# Computational notebook: a nanobody against a glycosyl transferase from Eubacteriales

Target, glycosyl transferase: MQIKLFHKSQKELANAINTVIDQYYNDEIDEVVLKRLIFSLVKNNESKVFKDKNFTTIIKQRCGKRRLELLEKIIINEDRRCDQ

Starting nanobody, the first reference: EVQLQASGGGLVQAGGSLRLSCAASGRTSSLRVAAWFRQAPGKEREFVTAILLSGSATSYTDSVKGRFTISRDNAKNTVYLEMNSLKPEDTAVYYCATSTSAIALYRQANGNSAYWGQGTQVTVSS

Folding the sequences together gives this model.
């Protein structure tokens, strides 16, 4: 089942991001699936993820430092081709 | 409405170092990502490195890992590329790019939100 890609609120978006990351930490999805789902969530909700250069306050508070570090790594690495 | 000025290129012997700068001016407050690309003669432009301007996350192409370091100084609206242990295959024109979308440089920065500098030549002699 695919995840909901468009979210009405930053709270709903944070919950979706956390669910995907937690599934990865629990070995329920692999790194390829993690990257695709996170990229899609950020792409379709970018104004709820960022305010100016920074994550929004709600995203920072609800995701927490560990998940945010992984989120940032995924976002910056999406410029890479899958077969690299 | 954003202008990028790349500088710091030059001729250096293999094993040497260079530091490139990319200064942004104009409407810079919403820029979220910066990157360096390079293009060698007869080759397509290729990704080198990127940084989220929030300050903590970076990405590097495999051939430069451990040798190149991207950094940023948001107060100066400037991004740097410190290049060490240079090799002849690093010879290229280096371009800086930036975007208001954190994911825009994923697609070779072909969208309306991507801004490019004019490039600076790096030549590494053997």
């Amino acid at each position: 089942m695919q995840i909901k890609l468009f979210h009405k609120s930053q709270k709903e978006l944070a919950n979706a991001i956390n669910t995907v990351i937690d599934q990865y930490y629990n070995d329920e999805i692999d790194e390829v699936v993690l990257k695709r789902l996170i990229f899609s969530l950020v792409k379709n909700n970018e104004s709820k993820v960022f305010k100016d250069k920074n994550f929004t306050t709600i995203i920072k508070q609800r995701c927490g430092k560990r998940r945010l570090e992984l989120l940032e790594k995924i976002i910056i690495n999406e410029d890479r081709r899958c077969d690299q | 409405e954003v202008q990028l000025q790349a500088s710091g290129g030059g001729l250096v012997q293999a094993g040497g170092s260079l530091r490139l700068s990319c200064a942004a001016s104009g409407r810079t407050s919403s820029l979220r990502v910066a990157a360096w690309f390079r293009q060698a003669p007869g080759k397509e432009r290729e990704f080198v490195t990127a940084i989220l301007l929030s300050g903590s996350a970076t990405s590097y192409t495999d051939s430069v890992k451990g040798r190149f370091t991207i950094s940023r100084d948001n107060a100066k609206n400037t991004v740097y590329l410190e290049m060490n242990s240079l090799k002849p295959e690093d010879t290229a024109v280096y371009y800086c790019a930036t975007s208001t979308s954190a994911i825009a440089l994923y697609r070779q920065a072909n969208g309306n939100s991507a801004y490019w500098g004019q490039g600076t030549q790096v030549t590494v002699s053997s």

Every structure and every effect on binding below is computed, a model's reasonable guess and not a laboratory measurement. Residues are numbered sequentially along each chain as shown.

1. The first design carries the replacements S29I, T58N and I103T. Under S29I, T58N and I103T, predicted affinity for the target holds roughly steady. In CDR1, the backbone of residue 29 hydrogen-bonds to the target's K53 before and after, and I29 also packs against the target's D52. In CDR2, T58 sits at the margin near the target's I76 and N77, and N58 stays marginal. In CDR3, T103 rests on the target's F39 and K43 just as I103 does. The salt bridge from the binder's R32 to the target's E46 disappears. The largely preserved contacts may explain the small effect. The reference stays as it was.

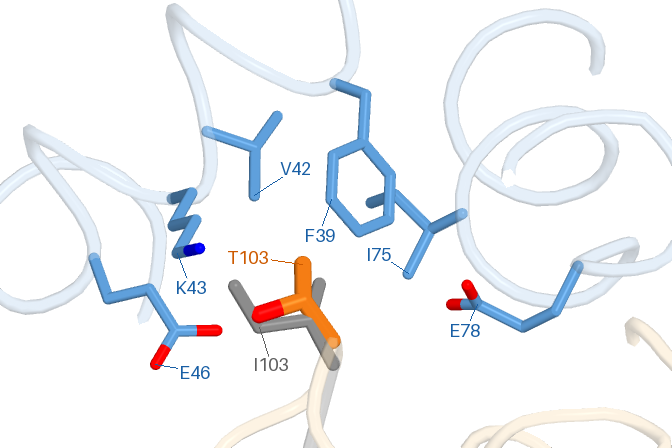
Close-up of I103T, with the old side chain in gray, the new one in orange and the target's F39, V42, K43, E46, I75 and E78 in blue. Only one of the repeated predictions is pictured each time, with dashes for its possible hydrogen bonds; the text goes by what most predictions agree on, which may be fewer bonds.

2. The next design combines T58Y, A102D and I103V. This variant shows much reduced predicted binding to the target. In the reference, A102 in CDR3 packs on the target's F50 while its backbone hydrogen-bonds to the target's E46, and I103 beside it covers F39 and K43. The model does not settle on a reliable placement for the new design, so its contacts cannot be read. D102 would bring a negative charge close to the acidic E46, a plausible source of repulsion, though the three replacements are not separated. The reference is unchanged.

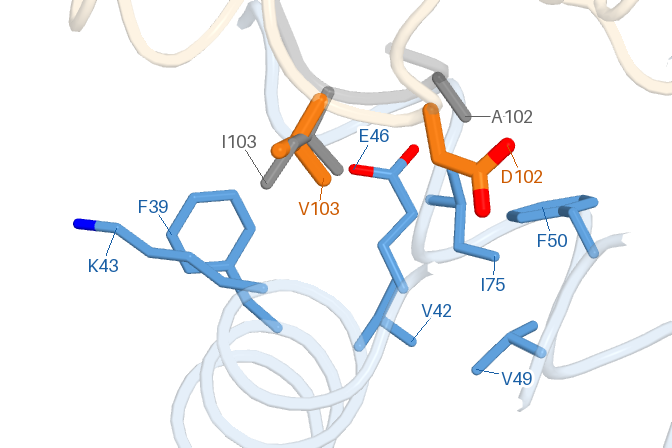
Close-up of A102D and I103V, laid onto the earlier design's pose, with the target's F39, V42, K43, E46, V49, F50 and I75.

3. This design brings S54A in CDR2 together with Y106K and Q108G in CDR3. As a variant of the reference, it is predicted to be a stronger binder of the target. S54 hydrogen-bonds to the target's E72; A54 gives that up and packs among the target's F50, N54 and F55. Y106 leaves its packing on F39, E78 and D79, and K106 finds no steady partner; position 108 is peripheral throughout. The backbones of the binder's S56 and A57 now hydrogen-bond to E72, while S29 loses its bond to K53, R32 its salt bridge to E46, and L52 its packing on I76. A small apolar side chain probably suits the two phenylalanines near position 54, but the gain belongs to the set. A54, K106 and G108 carry forward in the new reference.

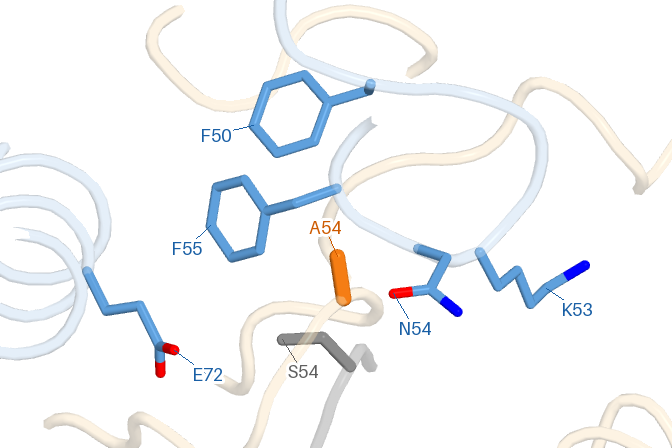
Close-up of S54A, with the target's F50, K53, N54, F55 and E72.

4. Two CDR3 replacements follow, A102Y and L105Y. The short version for the pair: likely worse binding. Y102 reaches far more of the target than A102 does, packing on F39, V42, E46, F50 and I75 and hydrogen-bonding to the backbone of K43. Y105, where L105 is marginal, packs on I76 and hydrogen-bonds to its backbone. Elsewhere, the binder's T28 loses its backbone bond to K53, A50 its packing on I76, and S101 its hydrogen bond to E46. The bulk of two tyrosines may shift the neighboring residues, so that new contacts come at the expense of old ones. The reference stands.

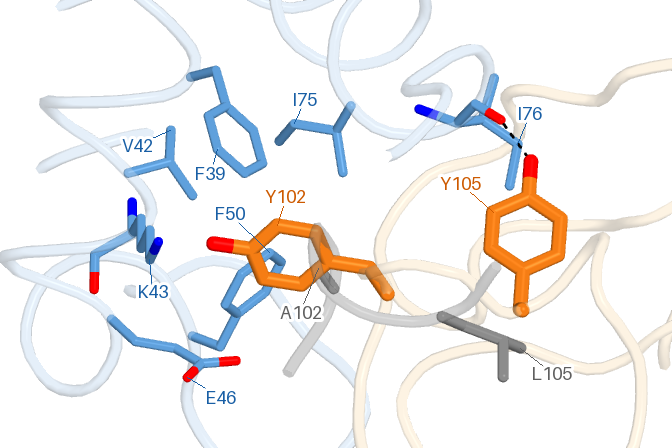
Close-up of A102Y and L105Y, with the target's F39, V42, K43, E46, F50, I75 and I76.

5. This design holds R32H in CDR1, A54R in CDR2 and K106S in CDR3. Under these replacements, predicted affinity for the target goes down sharply. In the reference, R32 packs on the target's F50 and its side chain hydrogen-bonds to the backbone of D52; A54 nestles against F50, N54 and F55; K106 has no lasting contact. The new arrangement is too uncertain to interpret. R54 would put a long, charged side chain where a small apolar one fits, which may be costly, but H32 could matter as much. The reference is kept.

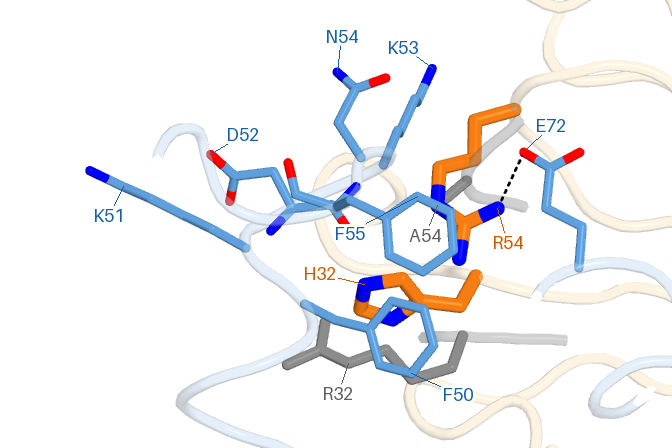
Close-up of A54R and R32H, with the target's F50, K51, D52, K53, N54, F55 and E72.

6. Here the replacements are L31E in CDR1 and L52I in CDR2. The variant shows essentially unchanged predicted binding to the target. Residue 31 lies at the edge of the interface, and E31 keeps only a marginal approach to the target's K53. L52 packs on the target's E72 and I75; I52 does the same and adds I76. The binder's R32 regains its salt bridge to E46 but loses its bond to the D52 backbone, and A57 loses its packing on I76. Leucine and isoleucine are similar in size and both apolar, which fits the small effect. The reference does not change.

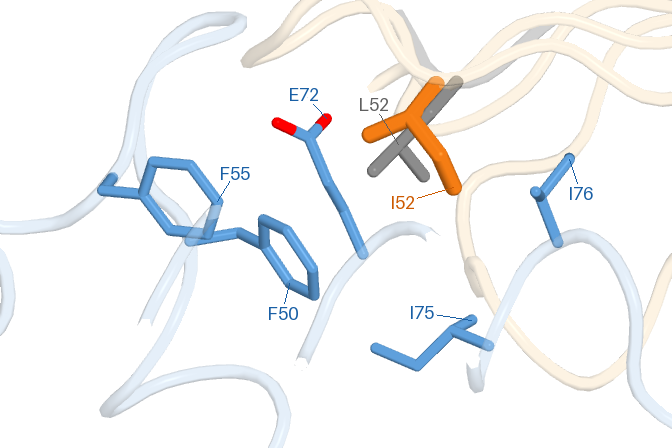
Close-up of L52I, with the target's F50, F55, E72, I75 and I76.

7. The next design has L52H in CDR2 with K106W and R107W in CDR3. As a variant of the reference, it is predicted to be a far weaker binder of the target. L52 starts out packed on the target's E72 and I75, R107 on C82, and K106 on nothing steady. No dependable pose emerges, so the new contacts stay unknown. H52 is more polar than leucine and may suit the isoleucine surface poorly, although two bulky tryptophans arrive with it. The reference remains.

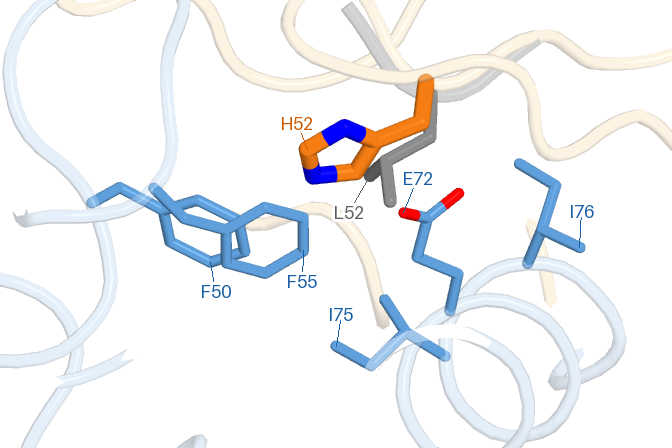
Close-up of L52H, laid onto the earlier design's pose, with the target's F50, F55, E72, I75 and I76.

8. L31V and R32V in CDR1 join A57L in CDR2. The short version for this set: likely much worse binding. R32 supplies packing on the target's F50 and a hydrogen bond to the D52 backbone, and A57 packs on E72 and I76 while its backbone bonds to E72. The predicted pose is again unreliable. One likely contributor is V32, whose side chain cannot hydrogen-bond, but the larger L57 is not ruled out. The reference holds.

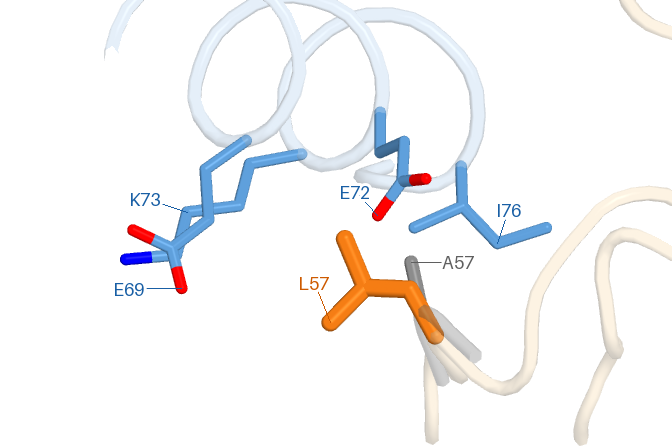
Close-up of A57L, with the target's E69, E72, K73 and I76.

9. This design pairs L53W in CDR2 with I103L in CDR3. Under L53W and I103L, predicted affinity for the target goes up by a large margin. W53 packs on the target's K53, as L53 does, but with a broad aromatic face. L103 keeps the packing of I103 on F39, V42 and K43 and extends it to I75. The binder's L52 also regains I76. Larger apolar coverage is a reasonable explanation, with credit shared between the two. W53 and L103 enter the new reference.

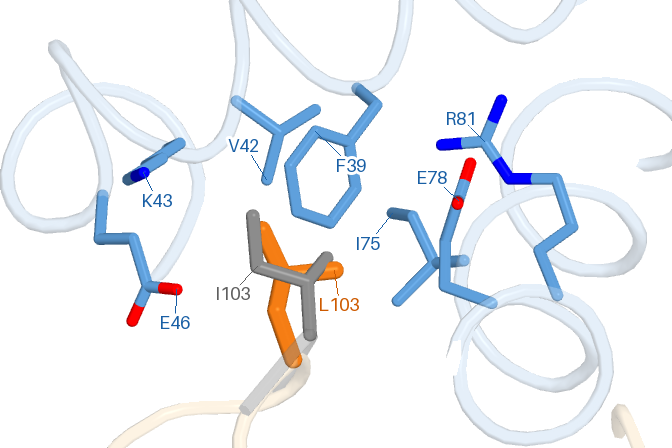
Close-up of I103L, with the target's F39, V42, K43, E46, I75, E78 and R81.

10. Two CDR1 replacements come next, T28Y and R32Q. The variant shows far weaker predicted binding to the target. T28's backbone bond to the target's K53 is gone, and Y28 finds no steady contact. Q32 still packs on F50 but lacks R32's hydrogen bond to the D52 backbone, and the binder's L103 loses I75. Glutamine is shorter than arginine and uncharged, which may leave it a poor substitute. The reference is retained.

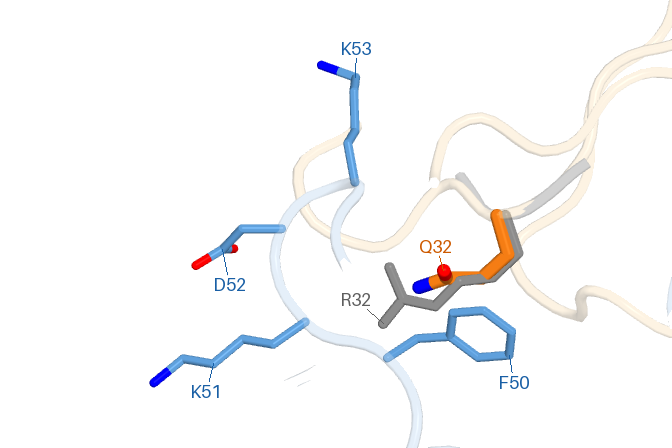
Close-up of R32Q, with the target's F50, K51, D52 and K53.

11. L31T in CDR1 and L105V in CDR3 make up this design. As a variant of the reference, it is predicted to be a weaker binder of the target. T31 stays as marginal near the target's D52 and K53 as L31, and neither L105 nor V105 has a lasting contact. The binder's K106 even gains packing on the target's N77, and R107 a hydrogen bond to the backbone of D79. The contacts do not explain the decline. The reference continues.

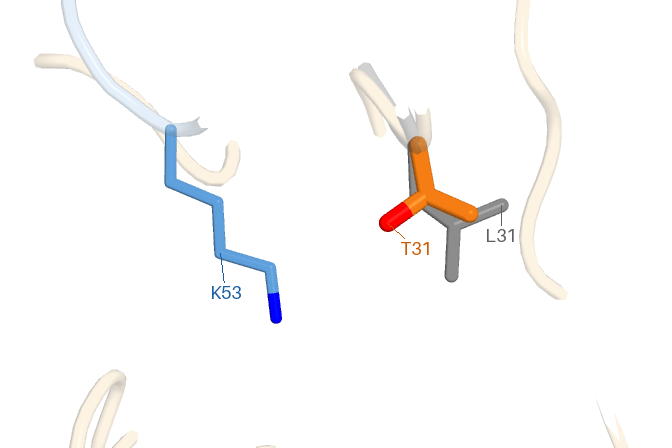
Close-up of L31T, with the target's K53.

12. R32Q appears again, now beside V33L, also in CDR1. The short version for R32Q with V33L: likely much worse binding. Q32 packs on the target's F50 without the bond to the D52 backbone. V33 is marginal near I76, whereas L33 packs on R80. The binder's framework N74 loses its packing on K53. The missing hydrogen bond at position 32 may contribute, though V33L is not isolated. The reference is the same as before.

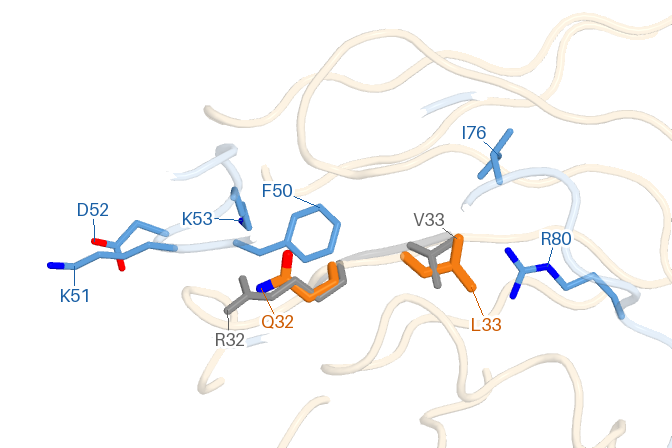
Close-up of R32Q and V33L, with the target's F50, K51, D52, K53, I76 and R80.

13. L52H returns, this time with S101Y in CDR3. Under L52H and S101Y, predicted affinity for the target goes down steeply. L52 packs on the target's E72, I75 and I76, and S101 hydrogen-bonds to E46. The model gives no trustworthy placement for either new side chain. A polar histidine facing isoleucines is a likely problem, and the much larger Y101 may be another. The reference persists.

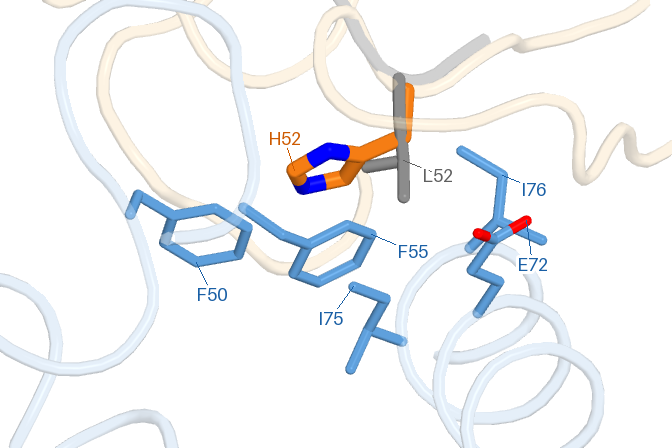
Close-up of L52H, with the target's F50, F55, E72, I75 and I76.

14. R32Q now accompanies L52K in CDR2. The variant shows severely reduced predicted binding to the target. The reference has R32 on F50 and the D52 backbone, and L52 on E72, I75 and I76; the new pose is too doubtful to compare. K52 could attract the acidic E72, but its charge probably sits badly against the isoleucines. The reference is not replaced.

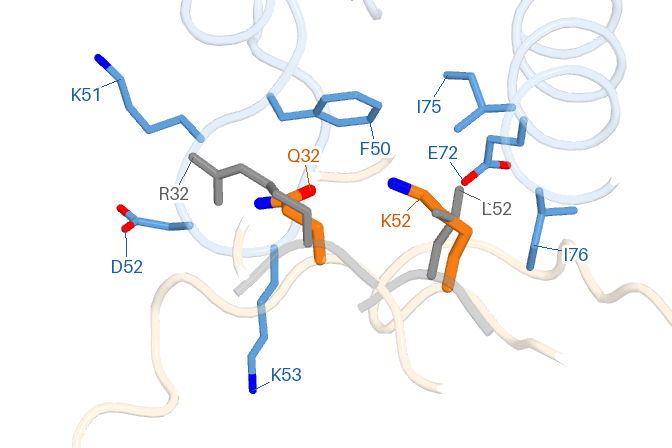
Close-up of L52K and R32Q, with the target's F50, K51, D52, K53, E72, I75 and I76.

15. A50P and A54M in CDR2 are joined by A104S in CDR3. As a variant of the reference, this design is predicted to be a far weaker binder of the target. P50 still packs on the target's I76, M54 keeps the contacts of A54 and adds K53, and position 104 touches nothing steadily. The binder's S59 loses its packing on I76. These changes look too small to account for the drop; proline's restricted backbone may play a part. The reference survives.

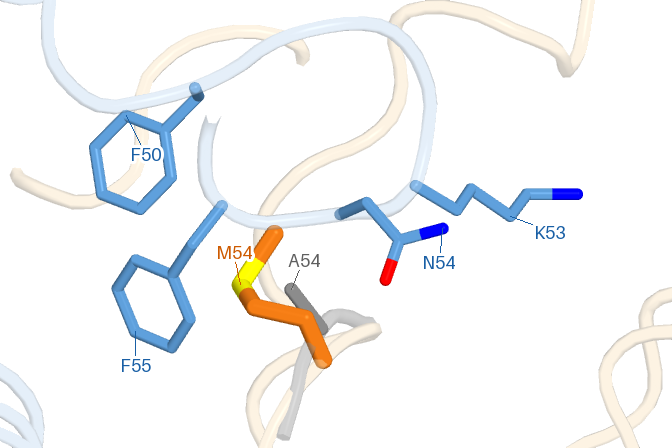
Close-up of A54M, with the target's F50, K53, N54 and F55.

16. This design contains R32M, A57F and L103F. The short version for the three: likely much worse binding. M32 packs on the target's F50 but loses the bond to the D52 backbone. F57 keeps its backbone bond to E72, trading I76 for E69. F103 covers everything L103 does, plus E46. Around them, the binder's A50 loses I76, L52 exchanges E72 for F50, and S59 loses its hydrogen bond to N77. The added bulk may disturb the CDR2 packing. The reference stays in place.

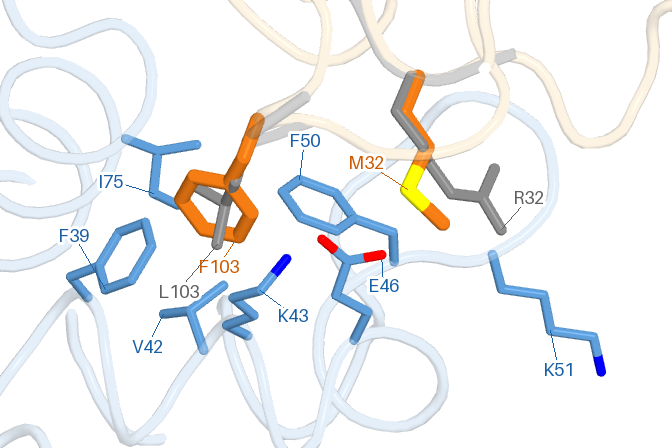
Close-up of L103F and R32M, with the target's F39, V42, K43, E46, F50, K51 and I75.

17. A50P recurs, here with L31Y in CDR1. Under L31Y and A50P, predicted affinity for the target goes down greatly. Y31 remains marginal near the target's D52 and K53, and P50 still packs on I76. The binder's S56 loses its backbone bond to E72, and S59 again loses I76. Proline's rigidity may alter CDR2, but L31Y is not excluded. The reference is untouched.

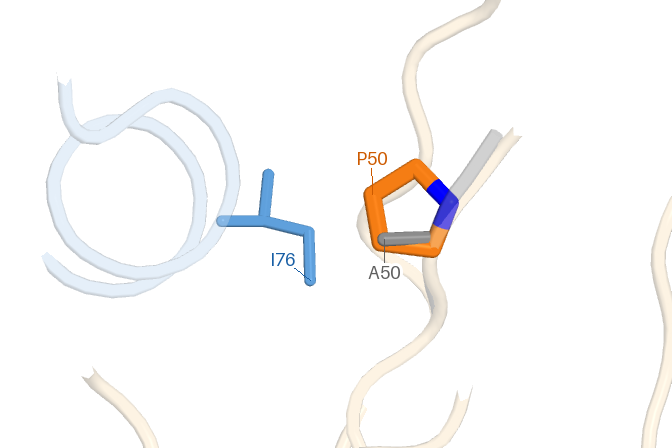
Close-up of A50P, with the target's I76.

18. T28D, L52Y and K106R form this design. The variant shows drastically reduced predicted binding to the target. T28 offers its backbone to the target's K53, L52 packs on E72, I75 and I76, and K106 is marginal near D79 and C82. No reliable pose is available for the replacements. Y52 is larger and more polar than leucine, which may not suit this apolar patch. The reference is unaltered.

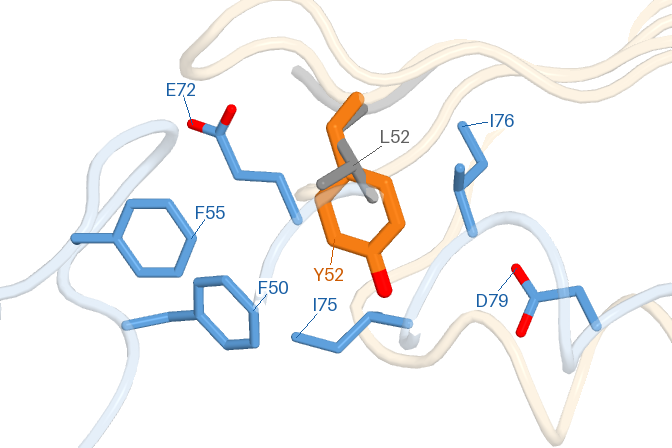
Close-up of L52Y, with the target's F50, F55, E72, I75, I76 and D79.

The overall best is the design from paragraph 9, predicted to bind far better than the starting nanobody. It carries S54A, Y106K, Q108G, L53W and I103L.

Final nanobody: EVQLQASGGGLVQAGGSLRLSCAASGRTSSLRVAAWFRQAPGKEREFVTAILWAGSATSYTDSVKGRFTISRDNAKNTVYLEMNSLKPEDTAVYYCATSTSALALKRGANGNSAYWGQGTQVTVSS

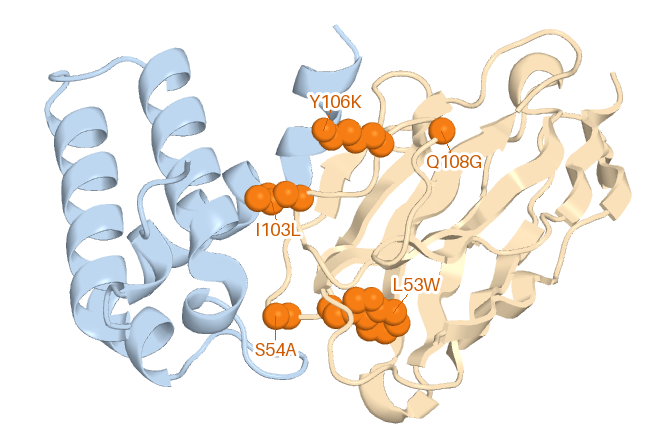
The whole final complex, with the target in pale blue, the binder in pale orange and the side chains that differ from the start as orange spheres.

What this target wants, as far as the predictions favor it, is apolar coverage anchored by a few polar contacts. At binder position 52, a branched aliphatic side chain suits the target's I75 and I76: leucine and isoleucine serve about equally, while designs with histidine, lysine or tyrosine all fare far worse. Position 103 favors leucine over the target's F39, V42, K43 and I75; threonine is tolerated in the starting context, and phenylalanine appears only in a poor combination. Tryptophan at 53, over the target's K53, belongs to the strongest step, shared with L103.

R32 is best kept, packing on F50 and bonding to the D52 backbone: every design that replaces it falls far behind, though always with companions. Small residues look safest at 50, 54, 57 and 102. Proline at 50, arginine or methionine at 54, leucine or phenylalanine at 57, and aspartate or tyrosine at 102 all occur in weaker designs, none tested alone. S101, bonded to the target's E46, and T28, whose backbone meets K53, also merit caution. Finally, more contacts do not guarantee a better prediction; those already in place need to survive the change.